Student: What surface does this minibinder cover? The target is a DUF4352 domain-containing protein from Flavobacteriales.

Target sequence: MKKLIICMSALALFACKDEKKETTVTTTQNVDTTNLKEQTPVEKATPIAESPTALSTKTVNNDVVTVTKAKVIGKVLYVELIVKNTEDSSLYVMNIQEINYIDDVEAKKHEILKDDEGQYQASPLQSSRGSKLQMSTSESQPEVLISLRFPAPPETSKTITLNMPDFGSFDAINITR

Starting binder: DILEFLAAEMREAQAMMAKTQATIERIRNAPDAGSANGQRRIAKSQNIYRTLEEIYDEAKALYDYYKRQQ

Folding the sequences together gives this model.
């Protein structure tokens, strides 16, 4: 009954660094009206050579949620998402048992893996309860990485549909091997 | 120790609730509080507050359960 403690960090991030903003500058994703010379990202950004892969993107509560990885290595499908804050703060709490993907070959639901101690292979976890994913975003913590590990889909699968309670579904995400 | 861990979760949730309430008051006192956007931001923060109350209540229920087992 202990071990699954790492989830605490999600809450702490929400509280801990709020005042360090030396510039609202993440400005980068912002609307650089004229001063543009900046950036993030701001210098000159063409073509978007630094962009991570955006396999699927949607807006949830004015946050931008992007699936950035869906890769099979061995018998594991690794999925990553980035939640990017646009306004105020956001808090997301999801039951991990409700997070799944459907493969395009067998139309089978696959749930997040557990390790040998029964801990879900997902982050960020809610600290004391191990059964929920929890993360927050704010101006001082504008991006959060979500990492999920699932059983690999059939060898001939080319896409998956990812379902996450607070984000809904991300349809037909291309996977790589 | 599980009790110390759960007590820390309760304190963290309460601290976040206090910050969220301060955000709500700041938005309510801003010039655009009555606009559709201001009301939307208030509702979002109120929902965060409610979620934090649930997190606190679950941690407290577990804390009380394990305390009685000692």
């Amino acid at each position: 009954m202990k071990k699954l403690i790492i989830c605490m960090s999600a809450l702490a991030l929400f509280a801990c660094k709020d005042e360090k903003k030396e510039t609202t500058v993440t400005t980068t994703q912002n609307v650089d009206t004229t001063n543009l010379k900046e950036q993030t990202p701001v210098e000159k950004a063409t073509p978007i050579a630094e962009s991570p892969t955006a396999l699927s993107t949607k807006t949830v509560n004015n946050d931008v949620v992007t699936v950035t990885k869906a890769k099979v290595i061995g018998k594991v499908l690794y999925v990553e998402l980035i939640v990017k804050n646009t306004e105020d703060s956001s808090l997301y709490v999801m039951n991990i048992q409700e997070i799944n993907y459907i493969d395009d070959v067998e139309a089978k639901k696959h749930e997040i893996l557990k390790d040998d101690e029964g801990q879900y292979q997902a982050s960020p976890l809610q600290s004391s309860r191990g059964s929920k994913l929890q993360m927050s975003t704010s101006e001082s913590q504008p991006e959060v990485l979500i990492s999920l590990r699932f059983p690999a889909p059939p060898e001939t699968s080319k896409t998956i549909t990812l379902n996450m309670p607070d984000f809904g579904s991300f349809d037909a995400i291309n996977i790589t091997r | 120790d599980i009790l110390e861990f759960l007590a820390a979760e309760m304190r963290e949730a309460q601290a976040m609730m206090a910050k969220t309430q301060a955000t709500i008051e700041r938005i309510r006192n801003a010039p655009d509080a009555g606009s559709a956007n201001g009301q939307r931001r208030i509702a979002k923060s109120q929902n965060i507050y409610r979620t934090l109350e649930e997190i606190y209540d679950e941690a407290k229920a577990l804390y009380d359960y394990y305390k009685r087992q000692q």

Tutor: It covers a largely polar patch of strands and loops. The target's Leu91 offers a hydrophobic spot on a strand, with a loop carrying Glu87 and Asp88 to one side and a loop carrying Ser128 and Arg129 to the other. The binder lays two helices across it. Every structure and every change in binding here is computed rather than measured.

Student: What does Leu52Phe do, in the binder's second helix?

Tutor: Leu52 rests against the target's Leu91. The variant comes out behind in the prediction and has no reliable pose. The aromatic ring may fit this spot less well than leucine does.

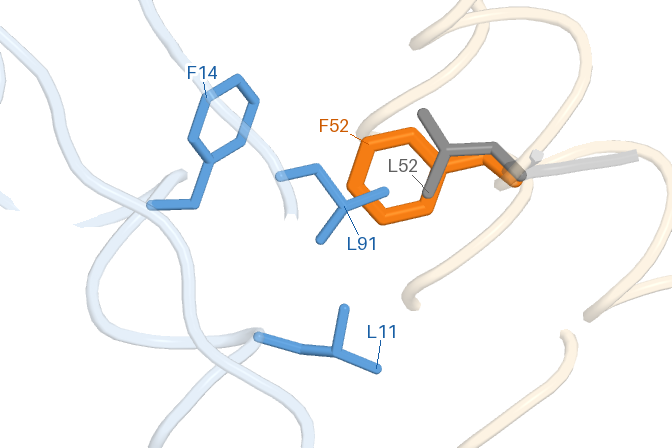
Leu52Phe near the target's Leu11, Phe14 and Leu91, with the old side chain gray, the new one orange and target residues blue. Each close-up shows one of several predicted models, with close polar atoms joined by dashes; the text follows the consensus of the predictions, so the two can differ.

Student: And Ile55Val, a turn further along?

Tutor: Ile55 only grazes the target's Leu91, Val93, Gln126, Arg129 and Gln134. The variant is expected to be a stronger binder and becomes the current lead. Valine still brushes Val93, Gln126 and Gln134, while the pose shifts and the binder's Arg41 stops packing against the target's Glu87. A smaller side chain may let the helix settle better, though the contacts show no clear gain.

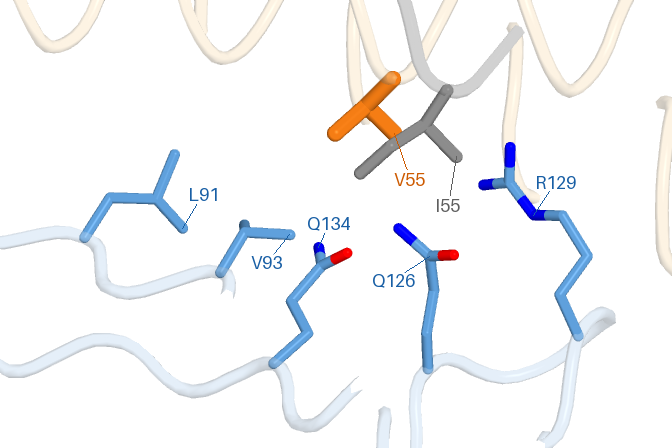
Ile55Val among the target's Leu91, Val93, Gln126, Arg129 and Gln134.

Student: What about Glu9Met + Ile48Leu?

Tutor: Glu9, in the first helix, hydrogen-bonds to the target's Ser128 and forms a salt bridge with Arg129. Ile48, in the second, lies against the target's Ser90 and Leu91. The predicted effect is strongly negative, with no dependable placement of the binder. Methionine cannot replace the carboxylate's interactions and leucine branches differently from isoleucine, but this pair cannot tell us which matters.

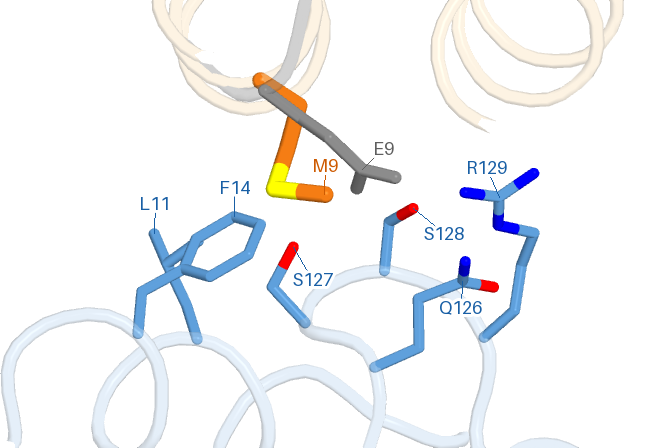
Glu9Met overlaid on the lead's pose, near the target's Gln126, Ser127, Ser128 and Arg129.

Student: How does Arg41Val fare?

Tutor: Arg41, in the second helix, packs against the target's Asp88 and pairs with its charge. The edit is expected to reduce affinity sharply, and no convincing pose emerges. Valine has neither the reach nor the positive charge that this acidic loop seems to need.

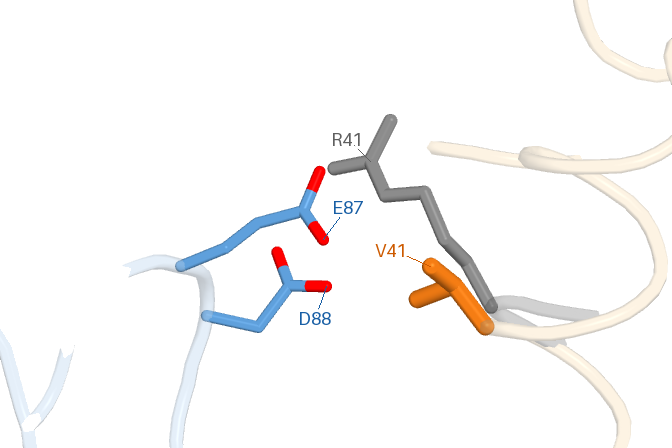
Arg41Val overlaid on the lead's pose, beside the target's Glu87 and Asp88.

Student: Suppose position 9 stays polar, with Glu9Ser?

Tutor: That replaces the binder's partner for the target's Ser128 and Arg129. The variant falls far behind in the prediction, its position left uncertain. Serine can hydrogen-bond, but it is short and neutral, so polarity alone appears insufficient.

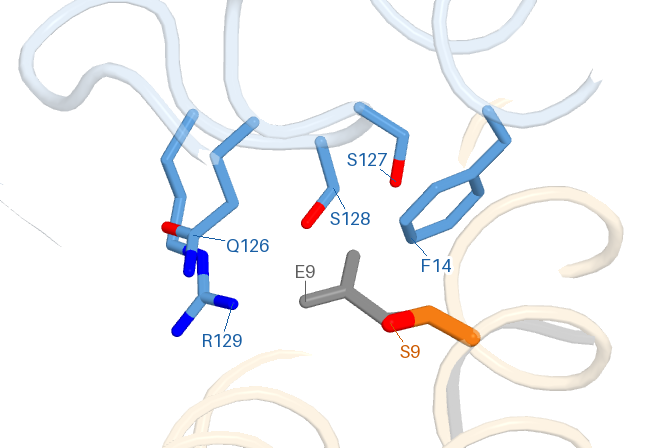
Glu9Ser overlaid on the lead's pose, near the target's Gln126, Ser127, Ser128 and Arg129.

Student: What happens with Leu52Arg?

Tutor: This changes the leucine that meets the target's Leu91. A much weaker binder is expected, with no settled pose. A charged group is probably poorly accommodated against that hydrophobic side chain.

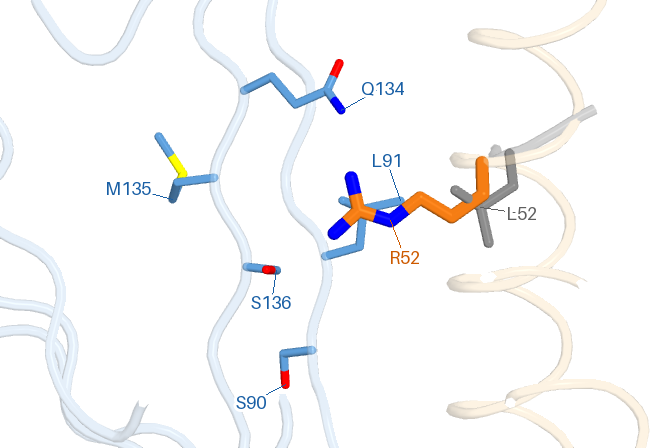
Leu52Arg overlaid on the lead's pose, near the target's Ser90, Leu91, Gln134, Met135 and Ser136.

Student: And Glu9Met by itself?

Tutor: The glutamate that holds the target's Ser128 and Arg129 is replaced, while the binder's Ile48 stays. The predicted effect is strongly negative, and the binder again cannot be placed reliably. Methionine has the length but lacks the carboxylate. This edit is enough to explain the earlier pair's result, leaving Ile48Leu unjudged.

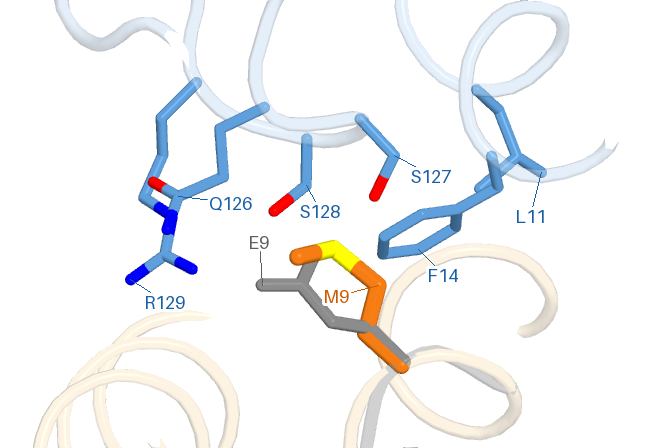
Glu9Met alone, overlaid on the lead's pose near the target's Gln126, Ser127, Ser128 and Arg129.

Student: What of Phe5Lys, near the start of the first helix?

Tutor: Phe5 lies against the target's Met8 in the starting design, but has no consistent partner in the current lead. The edit is expected to enhance affinity greatly, so this variant takes over as the current lead. Lys5 packs against the target's Ser128, the pose shifts, and the binder's Val55 now presses on the target's Val93. A flexible, polar side chain plausibly suits the edge of this loop better than an aromatic ring.

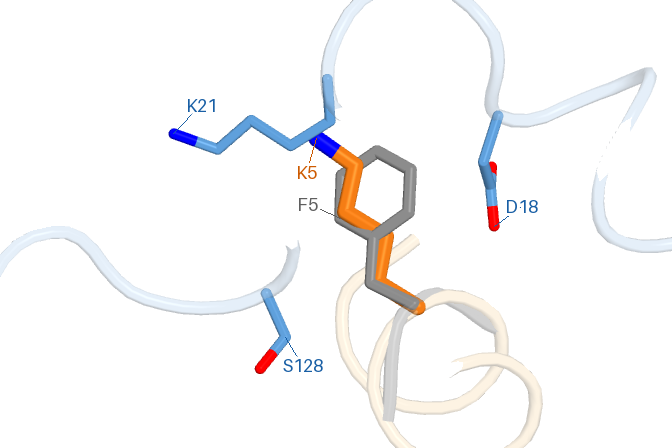
Phe5Lys with the old binder overlaid on the new pose, near the target's Asp18, Lys21 and Ser128.

Student: Then what does Lys5Arg + Leu52Lys give?

Tutor: Lys5 contacts the target's Ser128, and Leu52 its Leu91. The pair comes out far behind in the prediction, without a trustworthy pose. I suspect the charge at position 52, given the arginine result there, but the two edits are not separated.

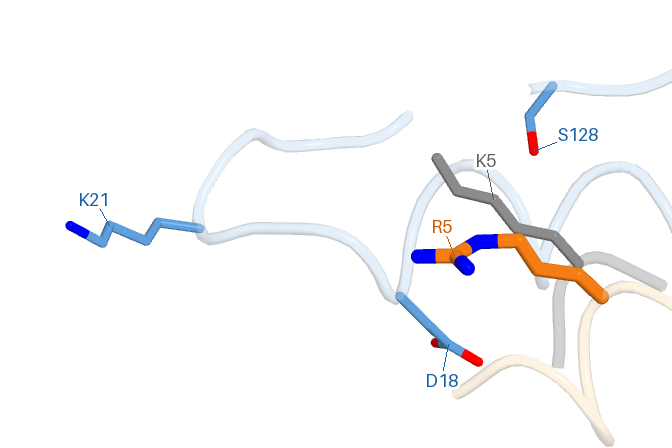
Lys5Arg near the target's Asp18, Lys21 and Ser128.

Student: How about Leu6Thr?

Tutor: Leu6, in the first helix, also leans on the target's Ser128. Predicted binding is about the same, and the current lead stays. Threonine only skims Ser128, and in the shifted pose the binder's Val55 loses its packing against the target's Val93. Neither contact seems decisive.

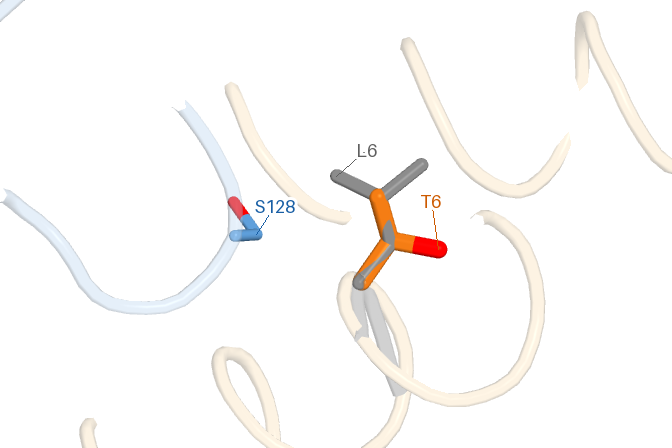
Leu6Thr with the old binder overlaid on the new pose, beside the target's Ser128.

Student: What is the result of Leu6Met + Lys44Asn?

Tutor: Leu6 sits against the target's Ser128. Lys44, in the second helix, hydrogen-bonds to the backbone of the target's Asn61, Glu87 and Ser89 and to Ser90, and packs against Asn61 and Ser90. This variant is expected to be a far weaker binder. Asn44 keeps only the backbone bond to Ser89, and Met6 brushes Ser128 and Arg129. As the pose shifts, the binder's Glu9 also loses its bonds to the target's Gln126 and Ser128 backbone. Asparagine is probably too short to bridge the loops as lysine does, though Met6 may contribute.

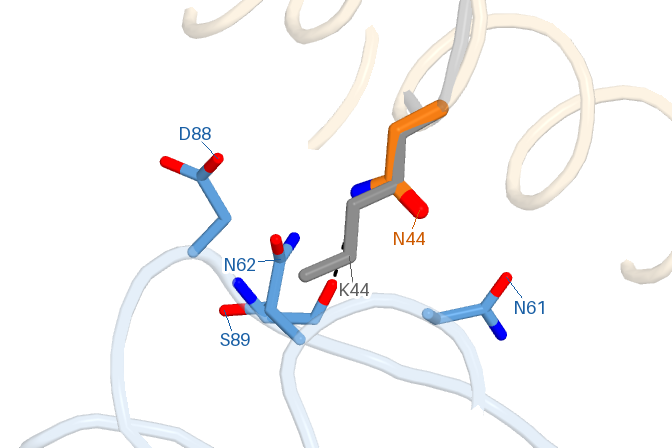
Lys44Asn with the old binder overlaid on the new pose, near the target's Asn61, Asn62, Asp88 and Ser89.

Student: Does Ala7Leu change anything?

Tutor: Ala7, in the first helix, has no lasting contact with the target. The prediction is essentially level, so the edit is not kept. The pose shifts, but leucine finds no regular partner either, which suggests the extra bulk has little to act on.

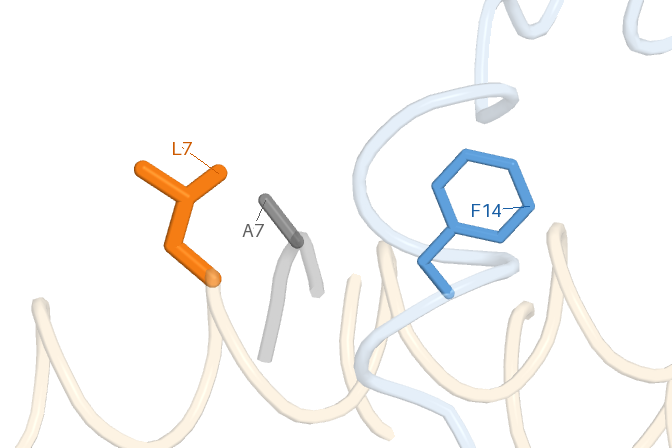
Ala7Leu near the target's Phe14.

Student: And Leu52Phe + Ala59Ile?

Tutor: Leu52 packs against the target's Leu91, while Ala59, further along that helix, just reaches its Arg129. The predicted effect is negative. The binder adopts a different pose, where Phe52 still meets Leu91 and Ile59 lightly contacts the target's Gln126 and Ser127. The added bulk may force that rearrangement. The result agrees with the earlier phenylalanine variant, but isoleucine's share is unknown.

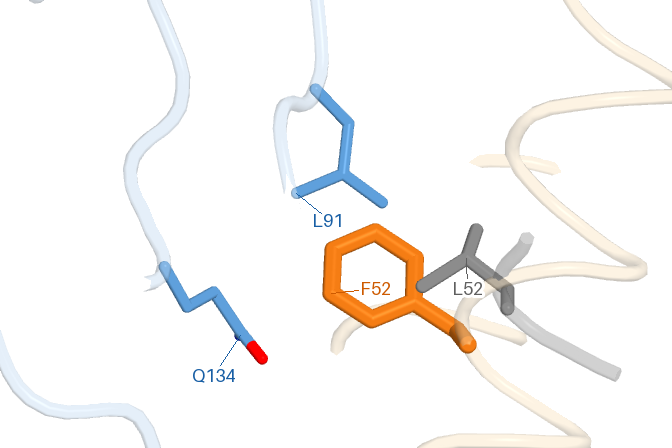
Leu52Phe near the target's Leu91 and Gln134.

Student: Where does Glu9Leu land?

Tutor: In the current lead, Glu9 packs against and hydrogen-bonds to the target's Gln126 and Ser128, including the Ser128 backbone, and forms a salt bridge with Arg129. The variant lands far behind in the prediction, with no credible pose. Leucine, serine and methionine all lack the carboxylate, which is likely what this loop recognizes.

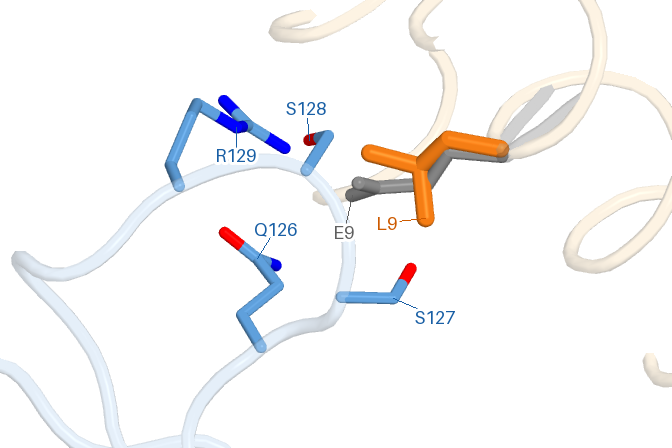
Leu6's neighbor position edited as Glu9Leu, overlaid on the lead's pose near the target's Gln126, Ser127, Ser128 and Arg129.

Student: What about Leu6Thr + Lys67Leu?

Tutor: Leu6 contacts the target's Ser128, while Lys67, near the end of the second helix, has no steady partner on the target. The pair is expected to enhance affinity, and both edits enter the current lead. Thr6 packs against Ser128, and Leu67 stays out of regular contact. In the shifted pose, the binder's Thr23 meets the target's Asp88, its Arg26 pairs with the target's Glu139, and its Lys44 with the target's Asp63. Lys44 gives up the backbone bond to Glu87, and the binder's Val55 no longer packs against the target's Val93.

Since Leu6Thr alone is neutral, the gain seems to need Lys67Leu, by itself or in combination. The contacts do not show how it acts.

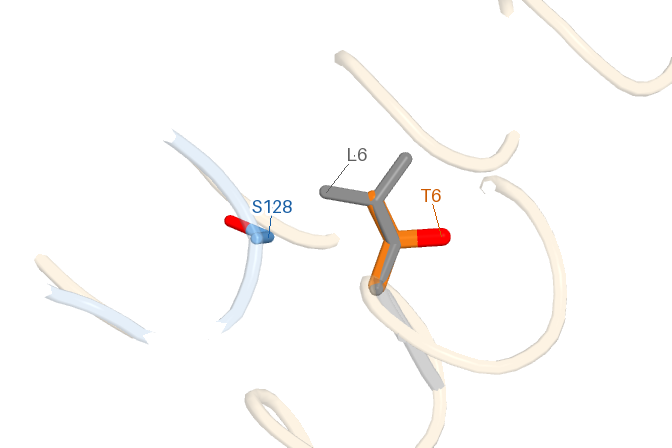
Leu6Thr from the paired variant, with the old binder overlaid on the new pose, beside the target's Ser128.

Student: How does Arg26Tyr + Lys44Gln compare?

Tutor: Arg26, in the first helix, forms salt bridges with the target's Asp88 and Glu139. Lys44 pairs with the target's Asp63, packs against Asn61 and bonds to its backbone. A much weaker binder is expected, and no pose is well supported. Both edits remove a positive charge facing acidic residues, a likely cause, although neither is tested alone.

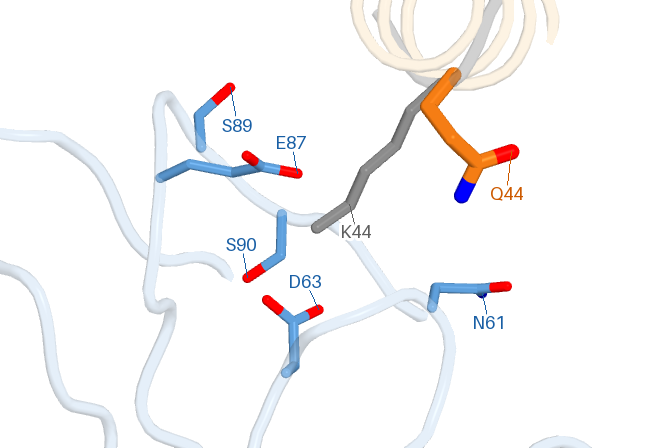
Lys44Gln overlaid on the lead's pose, near the target's Asn61, Asp63, Glu87, Ser89 and Ser90.

Student: And Met16His?

Tutor: Met16, in the first helix, makes only glancing contact with the target's Leu91, Gln134 and Ser136. Predicted affinity hardly moves, and the current lead stands. Histidine still grazes Leu91 and Ser136, and the binder's Lys44 gains packing against the target's Ser90. So light a contact apparently leaves room for either side chain.

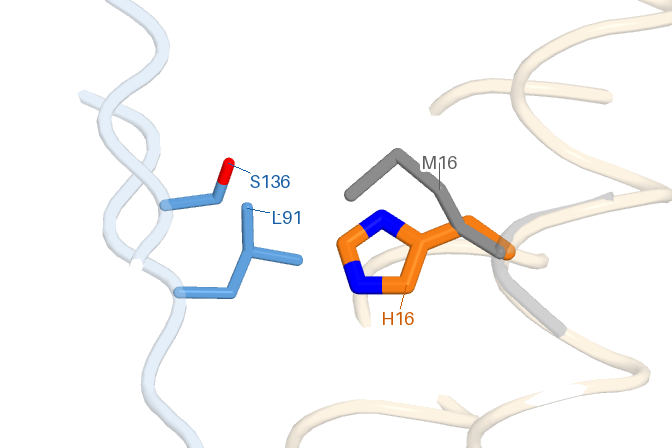
Met16His with the old binder overlaid on the new pose, near the target's Leu91 and Ser136.

Student: Which design is best overall?

Tutor: The one carrying Phe5Lys + Leu6Thr + Ile55Val + Lys67Leu. It comes out far ahead of the start in the prediction, and its interface is modelled with confidence.

Final binder: DILEKTAAEMREAQAMMAKTQATIERIRNAPDAGSANGQRRIAKSQNIYRTLEEVYDEAKALYDYYLRQQ

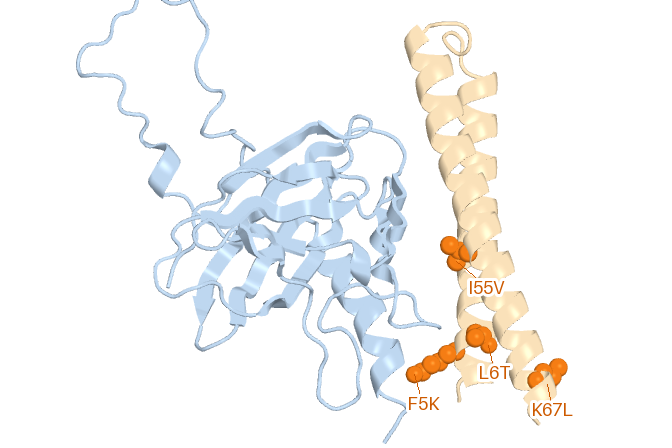
The final complex, with the target pale blue, the binder pale orange and the side chains that differ from the start as orange spheres.

Student: So what does this target want from a binder?

Tutor: The predictions favor a small hydrophobic center flanked by well-placed charges. The binder's Ile48, Thr51 and Leu52 cover the target's Leu91. Leucine is preferred at position 52, and nearby valine does better than isoleucine at 55.

On one flank, the predictions favor long, positive side chains. The binder's Arg26, Arg40, Arg41 and Lys44 face the target's Asp63, Glu87, Asp88 and Glu139, with the most direct evidence for Arg41. On the other, they favor glutamate at binder position 9, hydrogen-bonding to the target's Ser128 loop, and lysine over phenylalanine at 5. The binder's Glu58 and Leu62 meet the target's Lys132 and Arg129 respectively, but are untested.

Binder positions 6, 7 and 16 tolerate some change. What the predictions disfavor is a ring or a positive charge at 52, losing the carboxylate at 9, and stripping positive charge from the side that faces the acidic loops.